# Fitting a nanobody to a Tsi6 domain-containing protein

A tyrosine stands out on the helical surface of our target, a Tsi6 domain-containing protein, with acidic side chains and a patch of small, uncharged residues for company. Our binder is a 123-residue nanobody.

Target sequence: MSERLKLLESGKKRCDELLSKYPGSVALQSVAKQIEYLIELEQGIHSDRSRLKDITIGVLTAREIEQLDDDAAEIFYQIASASKVM

Starting nanobody: EVQLVESGGGVVQPGRSLRLSCAASGFTLSSNRMHWVRQAPGKGLEWIGNIRRKGNTNYNPSLKSLVTISRDDSTNTLYLQMNSLRAEDTAIYYCARGPGYGPVVAEIYVDYWGKGTLVTVSS

Predicted complex (target, then binder):
Amino acid sequence: MSERLKLLESGKKRCDELLSKYPGSVALQSVAKQIEYLIELEQGIHSDRSRLKDITIGVLTAREIEQLDDDAAEIFYQIASASKVM
Amino acid sequence: EVQLVESGGGVVQPGRSLRLSCAASGFTLSSNRMHWVRQAPGKGLEWIGNIRRKGNTNYNPSLKSLVTISRDDSTNTLYLQMNSLRAEDTAIYYCARGPGYGPVVAEIYVDYWGKGTLVTVSS
């Protein structure tokens, strides 16, 4: 498993844990879907790179998630940064 | 009143090291993410790195080997250590408070900036 895929899987796990606490959070729901897209791209399940410009994980994390869980936010920020070079 | 005051700038020869300080008042550094950002003449803002509330640091990959961010909670002061300075490191250096990580989010969500300290790397 690539280092990037490990990061993405860790983020998905943390995002799912946060969703169990905050099931109505539109921000967490969006981050989860975006991480799934990135995982599938990294695994080669698809090759659609056109949505990379639409990744908003960093903005959503800064606005909605960091105050909920700073450690999870760190993972999401690292994912947002990694997506810039995918 | 939140204040961030950078110091330690000046003229320094290439190849030398410099430590910048950022004295914070009106809030506790360890309760916030803190960033160092610089702006070279005629250029945009460049994120250098940050320090999390727990003390972990992140760095711009292009600068990672040259800089170290640290914090002294007893004096509420943030530091930037810069090594092997080059002419292209000439810039105004700012400390900043706000959520975020790297250039993806930092400049949108910085809520307080310092006034900056000028570093000139010149022979």
């Amino acid at each position: 498993m690539s280092e990037r895929l490990k990061l993405l899987e860790s983020g998905k796990k943390r995002c799912d844990e946060l969703l169990s606490k905050y099931p109505g959070s539109v921000a967490l729901q969006s981050v989860a879907k975006q991480i799934e897209y990135l995982i599938e791209l990294e695994q080669g399940i698809h090759s659609d790179r056109s949505r990379l410009k639409d990744i908003t994980i960093g903005v959503l994390t800064a606005r909605e998630i960091e105050q909920l869980d700073d450690d999870a936010a760190e993972i999401f920020y690292q994912i947002a940064s990694a997506s810039k070079v995918m | 009143e939140v204040q961030l005051v950078e110091s330690g700038g000046g003229v320094v020869q290439p190849g030398r090291s410099l430590r910048l300080s950022c004295a914070a008042s009106g809030f506790t550094l360890s309760s916030n993410r803190m960033h160092w950002v610089r702006q070279a003449p005629g250029k945009g803002l460049e994120w250098i790195g940050n320090i999390r509330r727990k003390g972990n640091t992140n760095y711009n990959p292009s600068l990672k080997s040259l800089v170290t961010i640290s914090r002294d909670d007893s004096t509420n002061t943030l530091y930037l250590q810069m090594n092997s300075l080059r002419a292209e490191d000439t810039a105004i250096y700012y400390c900043a408070r706000g959520p975020g990580y790297g250039p993806v989010v930092a400049e949108i969500y910085v809520d307080y900036w310092g006034k900056g300290t000028l570093v000139t790397v010149s022979s």

Every structure and binding effect here is computed, so however believable, each is a prediction and not a measurement. Numbering is sequential along each chain, with no antibody scheme.

At the start, binder Arg33 in CDR1 and Arg52 and Lys54 in CDR2 meet the target's acidic cluster: Glu66, Asp70, Asp71 and Glu74. CDR3 covers target Tyr77 and its surroundings. Each variant is made from, and compared with, the parent sequence, meaning the best design so far.

## Leucine in place of Val105, histidine in place of Tyr109

Q: What happens to binding if we go with these CDR3 substitutions?

A: Very little, by prediction, so the parent sequence stays. Binder Val105 rests against target Gly58, and binder Tyr109 against target Val59 and Ala62. Neither replacement keeps a lasting contact, and the contacts leave unexplained why this costs so little.

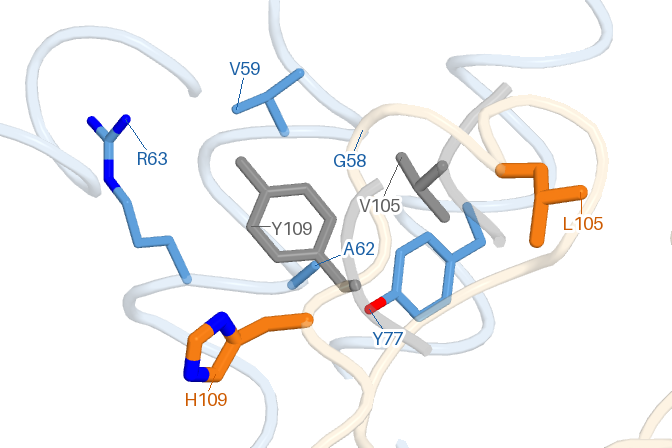
The Leu105 and His109 substitutions near target Gly58, Val59 and Ala62, with old side chains gray, new ones orange and target residues blue. Only one of the repeated predictions is pictured each time, with dashes for its possible hydrogen bonds; the text goes by what most predictions agree on, which may be fewer bonds.

## Phenylalanine in place of Arg33, valine in place of Gly100, tryptophan in place of Val104

Q: Is this variant, altered in CDR1 and CDR3, a stronger binder?

A: No, it is predicted to be far weaker, and it has no reliable docking position. Binder Arg33 normally forms salt bridges with target Glu66, Asp70 and Glu74, which phenylalanine cannot do. Added bulk may also disturb the backbone hydrogen bonds from binder Gly100 to target Glu66 and Tyr77, or binder Val104's spot against target Lys84.

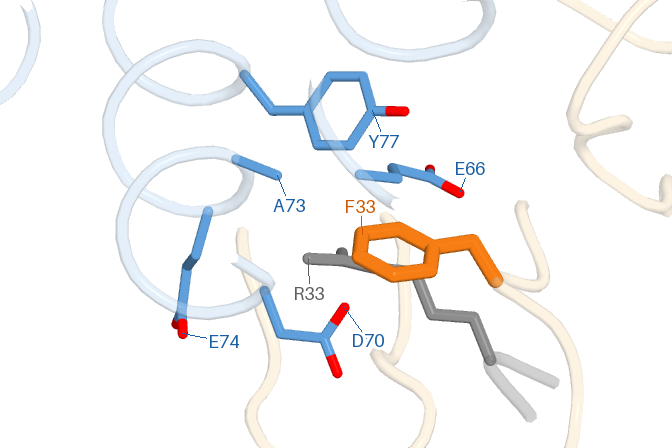
The Phe33 substitution among target Glu66, Asp70, Glu74 and Tyr77.

## Tyrosine in place of Arg33, lysine in place of Asn58

Q: Is this pair, in CDR1 and CDR2, worth making?

A: Probably not; binding is predicted to fall, and the nanobody's placement becomes uncertain. Binder Asn58 hydrogen-bonds to target Glu74, so lysine there could find an acidic partner. Apparently that does not make up for removing the arginine that reaches three acids.

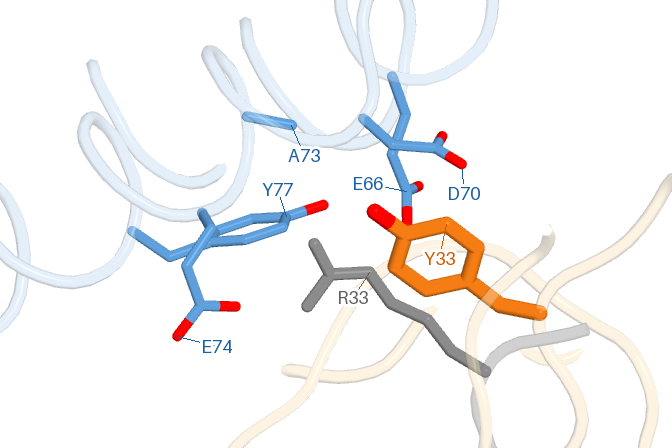
The Tyr33 substitution among target Glu66, Asp70, Glu74 and Tyr77.

## Glycine in place of Pro99, threonine in place of Val104

Q: Does this CDR3 variant bind worse than the parent sequence?

A: No, it is predicted to bind better, and it becomes the parent sequence. Binder position 99 goes from packing against target Ala62 to grazing it, and position 104 lets go of target Lys84. Binder Gly100 loses its hydrogen bond to target Glu66, but binder Arg53 gains packing and a salt bridge there, while binder Arg33 bonds to the backbone of target Asp70. A more flexible loop may let the arginines settle in, though neither substitution is tested alone.

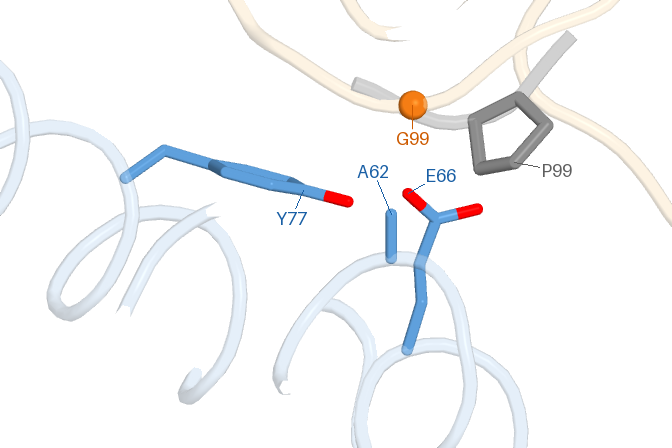
The Gly99 substitution near target Ala62, Glu66 and Tyr77.

## Threonine in place of Gly102

Q: Does this CDR3 substitution hurt binding?

A: Yes, modelled binding suffers badly. Either residue only brushes target Ser81, but binder Ala106 loses its backbone hydrogen bond to target Lys84, against which binder Glu107 now leans. Glycine may permit a loop shape that branched threonine resists.

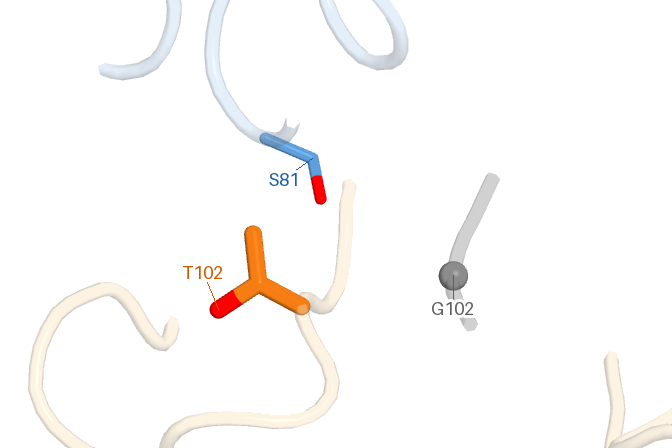
The Thr102 substitution near target Ser81, with the old binder laid onto the new pose.

## Lysine in place of Ser31, tyrosine in place of Gly99, valine in place of Asp111

Q: Should we expect these CDR1 and CDR3 substitutions to enhance affinity or reduce it?

A: They are expected to reduce it greatly. Binder positions 31 and 111 hold no target partner before or after, while Tyr99 presses against target Ala62 and Glu66. Binder Arg52 and Lys54 gain contacts, but Arg53 stops packing against target Glu66 and Gln67, and binder Ala106 loses its hydrogen bond. The new ring may crowd its neighbors.

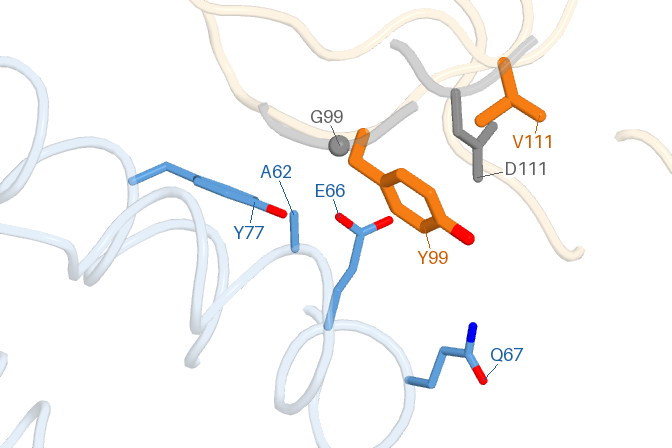
The Tyr99 and Val111 substitutions, with target Ala62, Glu66, Gln67 and Tyr77.

## Phenylalanine in place of Tyr109

Q: What happens to binding if we remove this one CDR3 hydroxyl?

A: Predicted binding gets much weaker. Both rings lie against target Gly58, Val59, Ala62 and Tyr77, so the local contacts offer no explanation. Elsewhere, binder Arg53 leaves target Gln67 and binder Ala106 loses its bond to target Lys84, suggesting a subtle change in seating.

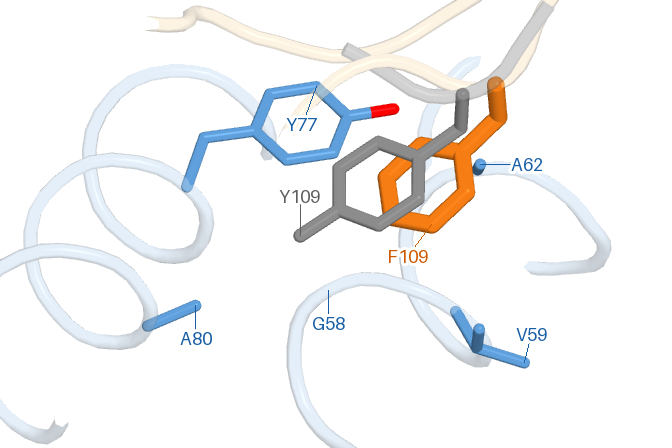
The Phe109 substitution against target Gly58, Val59, Ala62 and Tyr77.

## Tyrosine in place of Gly99, leucine in place of Ala106, tyrosine in place of Ile108

Q: Does this bulkier CDR3 make a stronger binder?

A: No, a far weaker one is predicted. Binder Tyr99 again meets target Ala62 and Glu66, but binder Tyr109 comes away from target Tyr77. Binder Leu106 lacks alanine's backbone bond to target Lys84, which binder Tyr108 merely skims. The extra bulk seems to displace useful contacts.

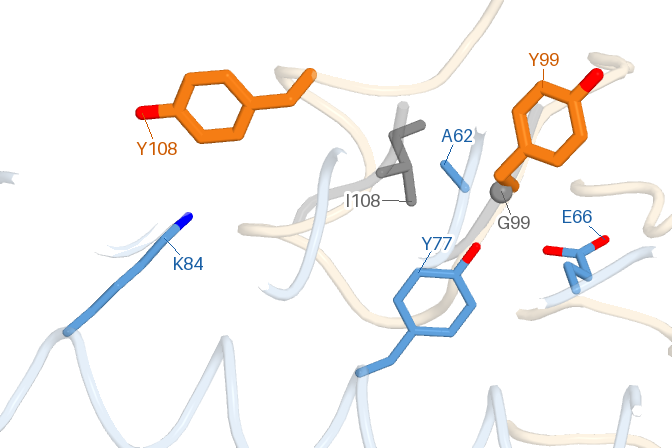
The Tyr99 and Tyr108 substitutions, with target Ala62, Glu66, Tyr77 and Lys84.

## Isoleucine in place of both Arg53 and Lys54, aspartate in place of Glu107

Q: Are these CDR2 and CDR3 substitutions worth it?

A: Probably not; a drop in binding is predicted. The isoleucines give up salt bridges to target Glu66, Asp70 and Asp71, leaving hydrocarbon beside acids. That probably outweighs two new salt bridges, from binder Asp107 to target Lys84 and binder Arg52 to target Glu74.

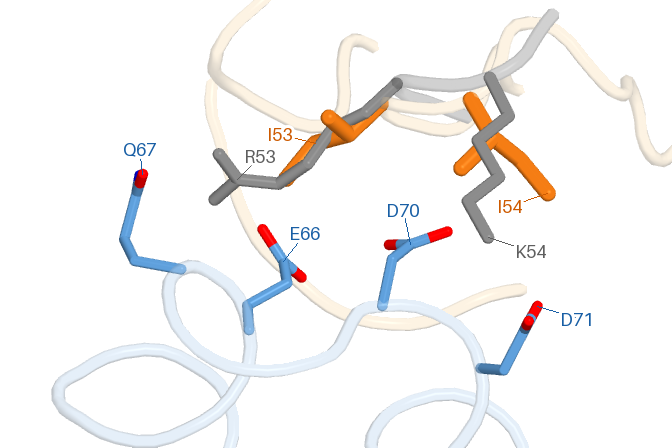
The Ile53 and Ile54 substitutions near target Glu66, Gln67, Asp70 and Asp71.

## Aspartate in place of both Gly99 and Gly100, glutamine in place of Tyr109

Q: Is this CDR3 variant worse at binding than the parent sequence?

A: Yes, far worse by prediction, with no dependable structure of the complex. The aspartates would bring negative charge near target Glu66, and glutamine removes the ring covering target Val59 and Ala62. Either could contribute.

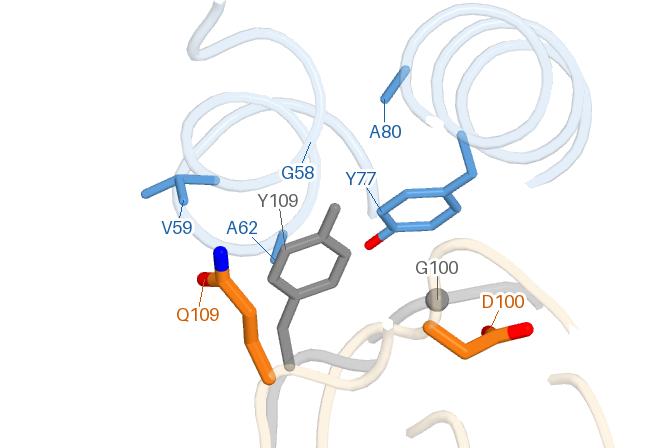
The Gln109 and Asp100 substitutions laid onto the earlier pose, with target Val59, Ala62 and Tyr77.

## Leucine in place of Arg52, serine in place of Asn58, asparagine in place of Tyr109

Q: Do these CDR2 and CDR3 substitutions hurt binding?

A: Yes, computed binding falls steeply, and the nanobody shifts. Binder position 52 trades salt bridges with target Asp70 and Asp71 for contact with target Tyr77. The hydrogen bond from binder position 58 moves from target Glu74 to Ser81, and binder Asn109 holds none of tyrosine's contacts. Two anchors seem to go at once.

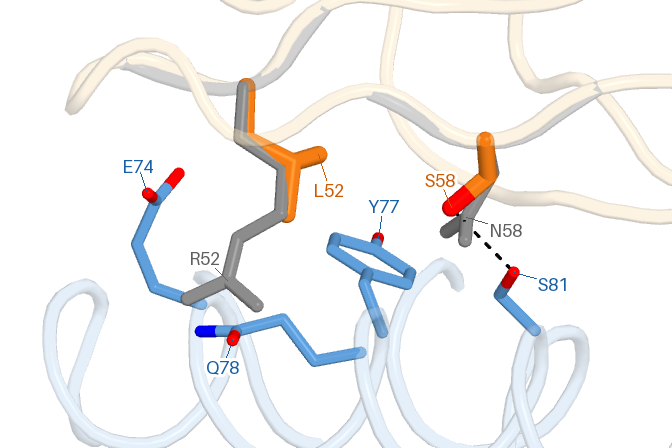
The Leu52 and Ser58 substitutions near target Glu74, Tyr77 and Ser81, with the old binder laid onto the new pose.

## Asparagine in place of Tyr101

Q: Is this CDR3 substitution expected to enhance affinity or reduce it?

A: It is expected to enhance it, and it enters the parent sequence. The old ring lies against target Glu74, Tyr77 and Gln78, whereas asparagine hydrogen-bonds to Glu74. Binder Arg52 gains a salt bridge to that same acid, although binder Arg33 loses its bond to the target backbone. A small polar group may suit this carboxylate better than a ring does.

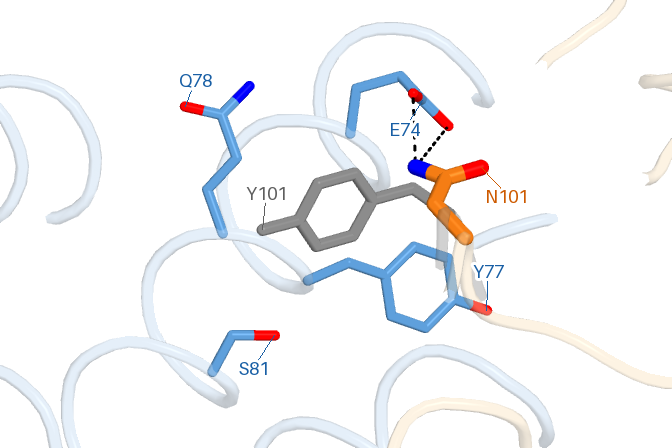
The Asn101 substitution near target Glu74, Tyr77 and Gln78.

## Histidine in place of Arg53, alanine in place of Gly100

Q: What happens to binding with this CDR2 and CDR3 pair?

A: It is predicted to weaken sharply, and no trustworthy arrangement emerges. Shorter and mostly neutral, histidine is unlikely to retain arginine's salt bridges to target Glu66 and Asp70. Alanine may also strain the binder backbone where it bonds to target Tyr77.

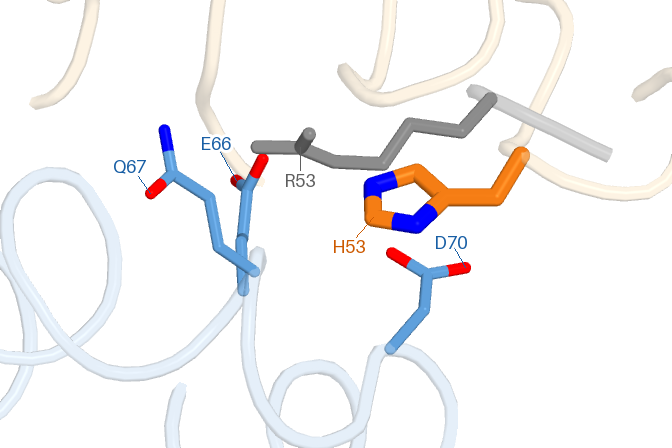
The His53 substitution near target Glu66, Gln67 and Asp70.

## Threonine in place of Tyr109

Q: Is this CDR3 variant a stronger binder?

A: No, it is modelled as much weaker. Tyrosine spans target Gly58, Val59, Ala62 and Tyr77, while threonine scarcely reaches Ala62. Binder Arg33 and Arg53 also lose some packing, though binder Gly100 regains its bond to target Glu66. A hydroxyl without the ring's reach appears insufficient.

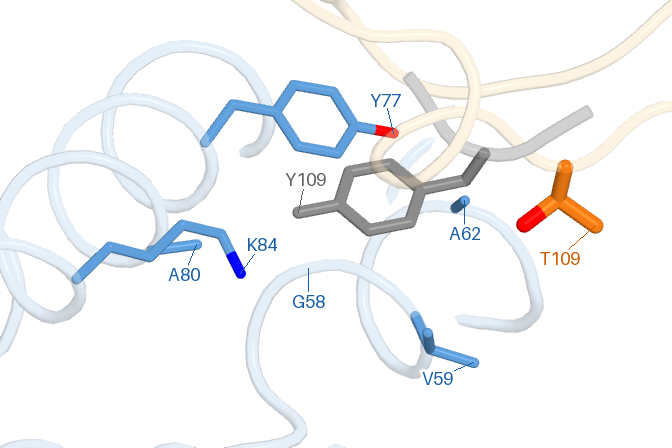
The Thr109 substitution, with target Gly58, Val59, Ala62 and Tyr77.

## Lysine in place of Asn56

Q: Is another positive charge in CDR2 worth having?

A: Not for binding; essentially no change is expected, and the parent sequence stays. Neither residue engages the target consistently, so the charge is probably too remote to matter.

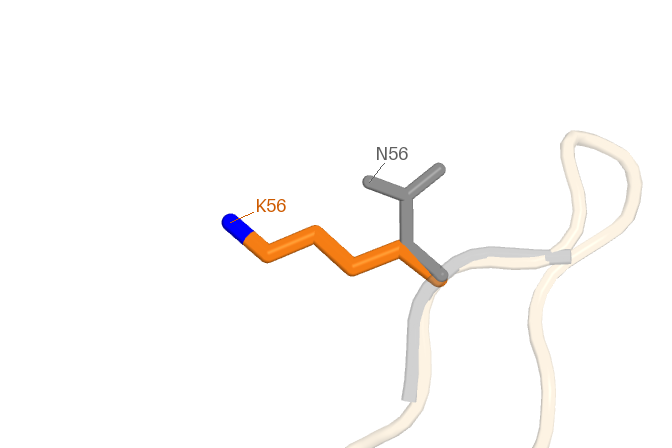
The Lys56 substitution, with no target residue close enough to draw.

## Lysine in place of Asn56, asparagine in place of Glu107, leucine in place of Ile108

Q: Does this CDR2 and CDR3 variant bind worse than the parent sequence?

A: No, better binding is predicted, and all three substitutions are kept. Binder Glu107 only grazes target Ser81 and Lys84, whereas asparagine hydrogen-bonds to Ser81. Binder positions 56 and 108 remain without steady partners. The new bond is a plausible cause, but no variant isolates it.

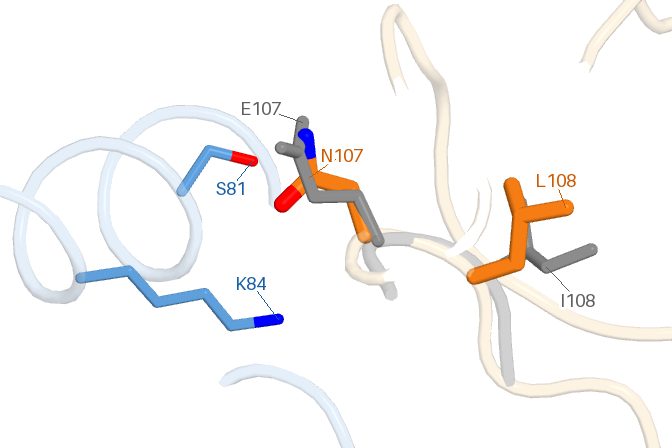
The Asn107 and Leu108 substitutions, with target Ser81 and Lys84.

## Tyrosine in place of Arg33, proline in place of Gly99, phenylalanine in place of Tyr109

Q: Do these CDR1 and CDR3 substitutions hurt binding?

A: Yes, severely, according to the prediction, and the nanobody cannot be placed with confidence. The variant removes arginine's three salt bridges, stiffens the loop near target Ala62, and includes the phenylalanine that fares poorly alone. All three may contribute.

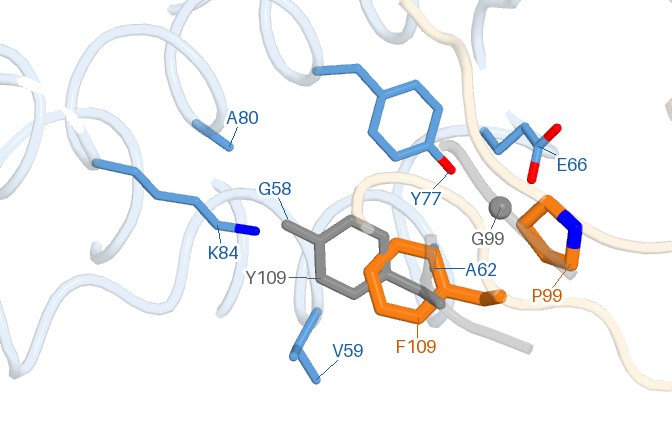
The Phe109 and Pro99 substitutions, with target Val59, Ala62, Glu66 and Tyr77.

## Tyrosine in place of Gly100, arginine in place of Asn101

Q: Should this CDR3 pair enhance affinity or reduce it?

A: A large reduction is expected, with the binding geometry unresolved. Binder Gly100 and Asn101 hydrogen-bond to target Tyr77 and Glu74 respectively. Two large side chains may not fit here, even though arginine's charge complements the acid.

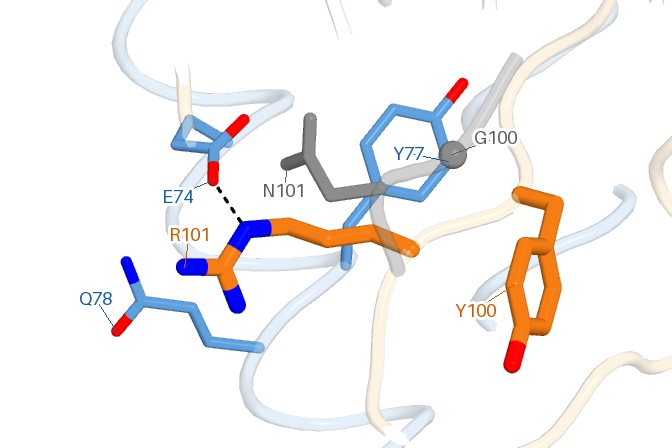
The Tyr100 and Arg101 substitutions near target Glu74, Tyr77 and Gln78.

## What this target wants

The best design carries Lys56, Gly99, Asn101, Thr104, Asn107 and Leu108. It is predicted to bind far better than the start, with a confidently modelled interface.

Final nanobody: EVQLVESGGGVVQPGRSLRLSCAASGFTLSSNRMHWVRQAPGKGLEWIGNIRRKGKTNYNPSLKSLVTISRDDSTNTLYLQMNSLRAEDTAIYYCARGGGNGPTVANLYVDYWGKGTLVTVSS

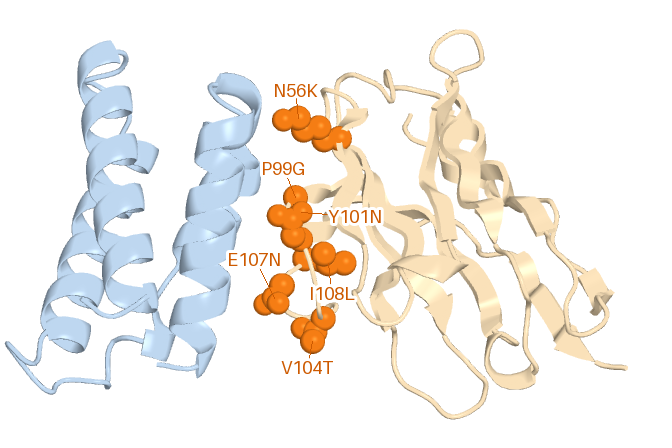
The whole final complex, target pale blue and binder pale orange, with side chains that differ from the start as orange spheres.

The predictions favor positive side chains that directly reach target Glu66, Asp70, Asp71 and Glu74. Binder Arg33, Arg52, Arg53 and Lys54 supply them. Every variant replacing one fares worse, though always alongside other substitutions.

Around target Tyr77, they favor a compact CDR3, with glycines at binder positions 99, 100 and 102 and asparagine at 101 bonding to target Glu74. Further along, the best design has binder Ala106's backbone bonded to target Lys84 and binder Asn107 to target Ser81.

Over target Gly58, Val59 and Ala62, they favor tyrosine at binder position 109. Phenylalanine and threonine each do far worse, while histidine is tolerated in one paired variant of the starting design, hinting that a ring with a polar group suits this patch.

The predictions argue against stripping the binder's salt-bridging charges, adding bulk or acid at those three glycines, and trading hydrogen bonds for extra packing.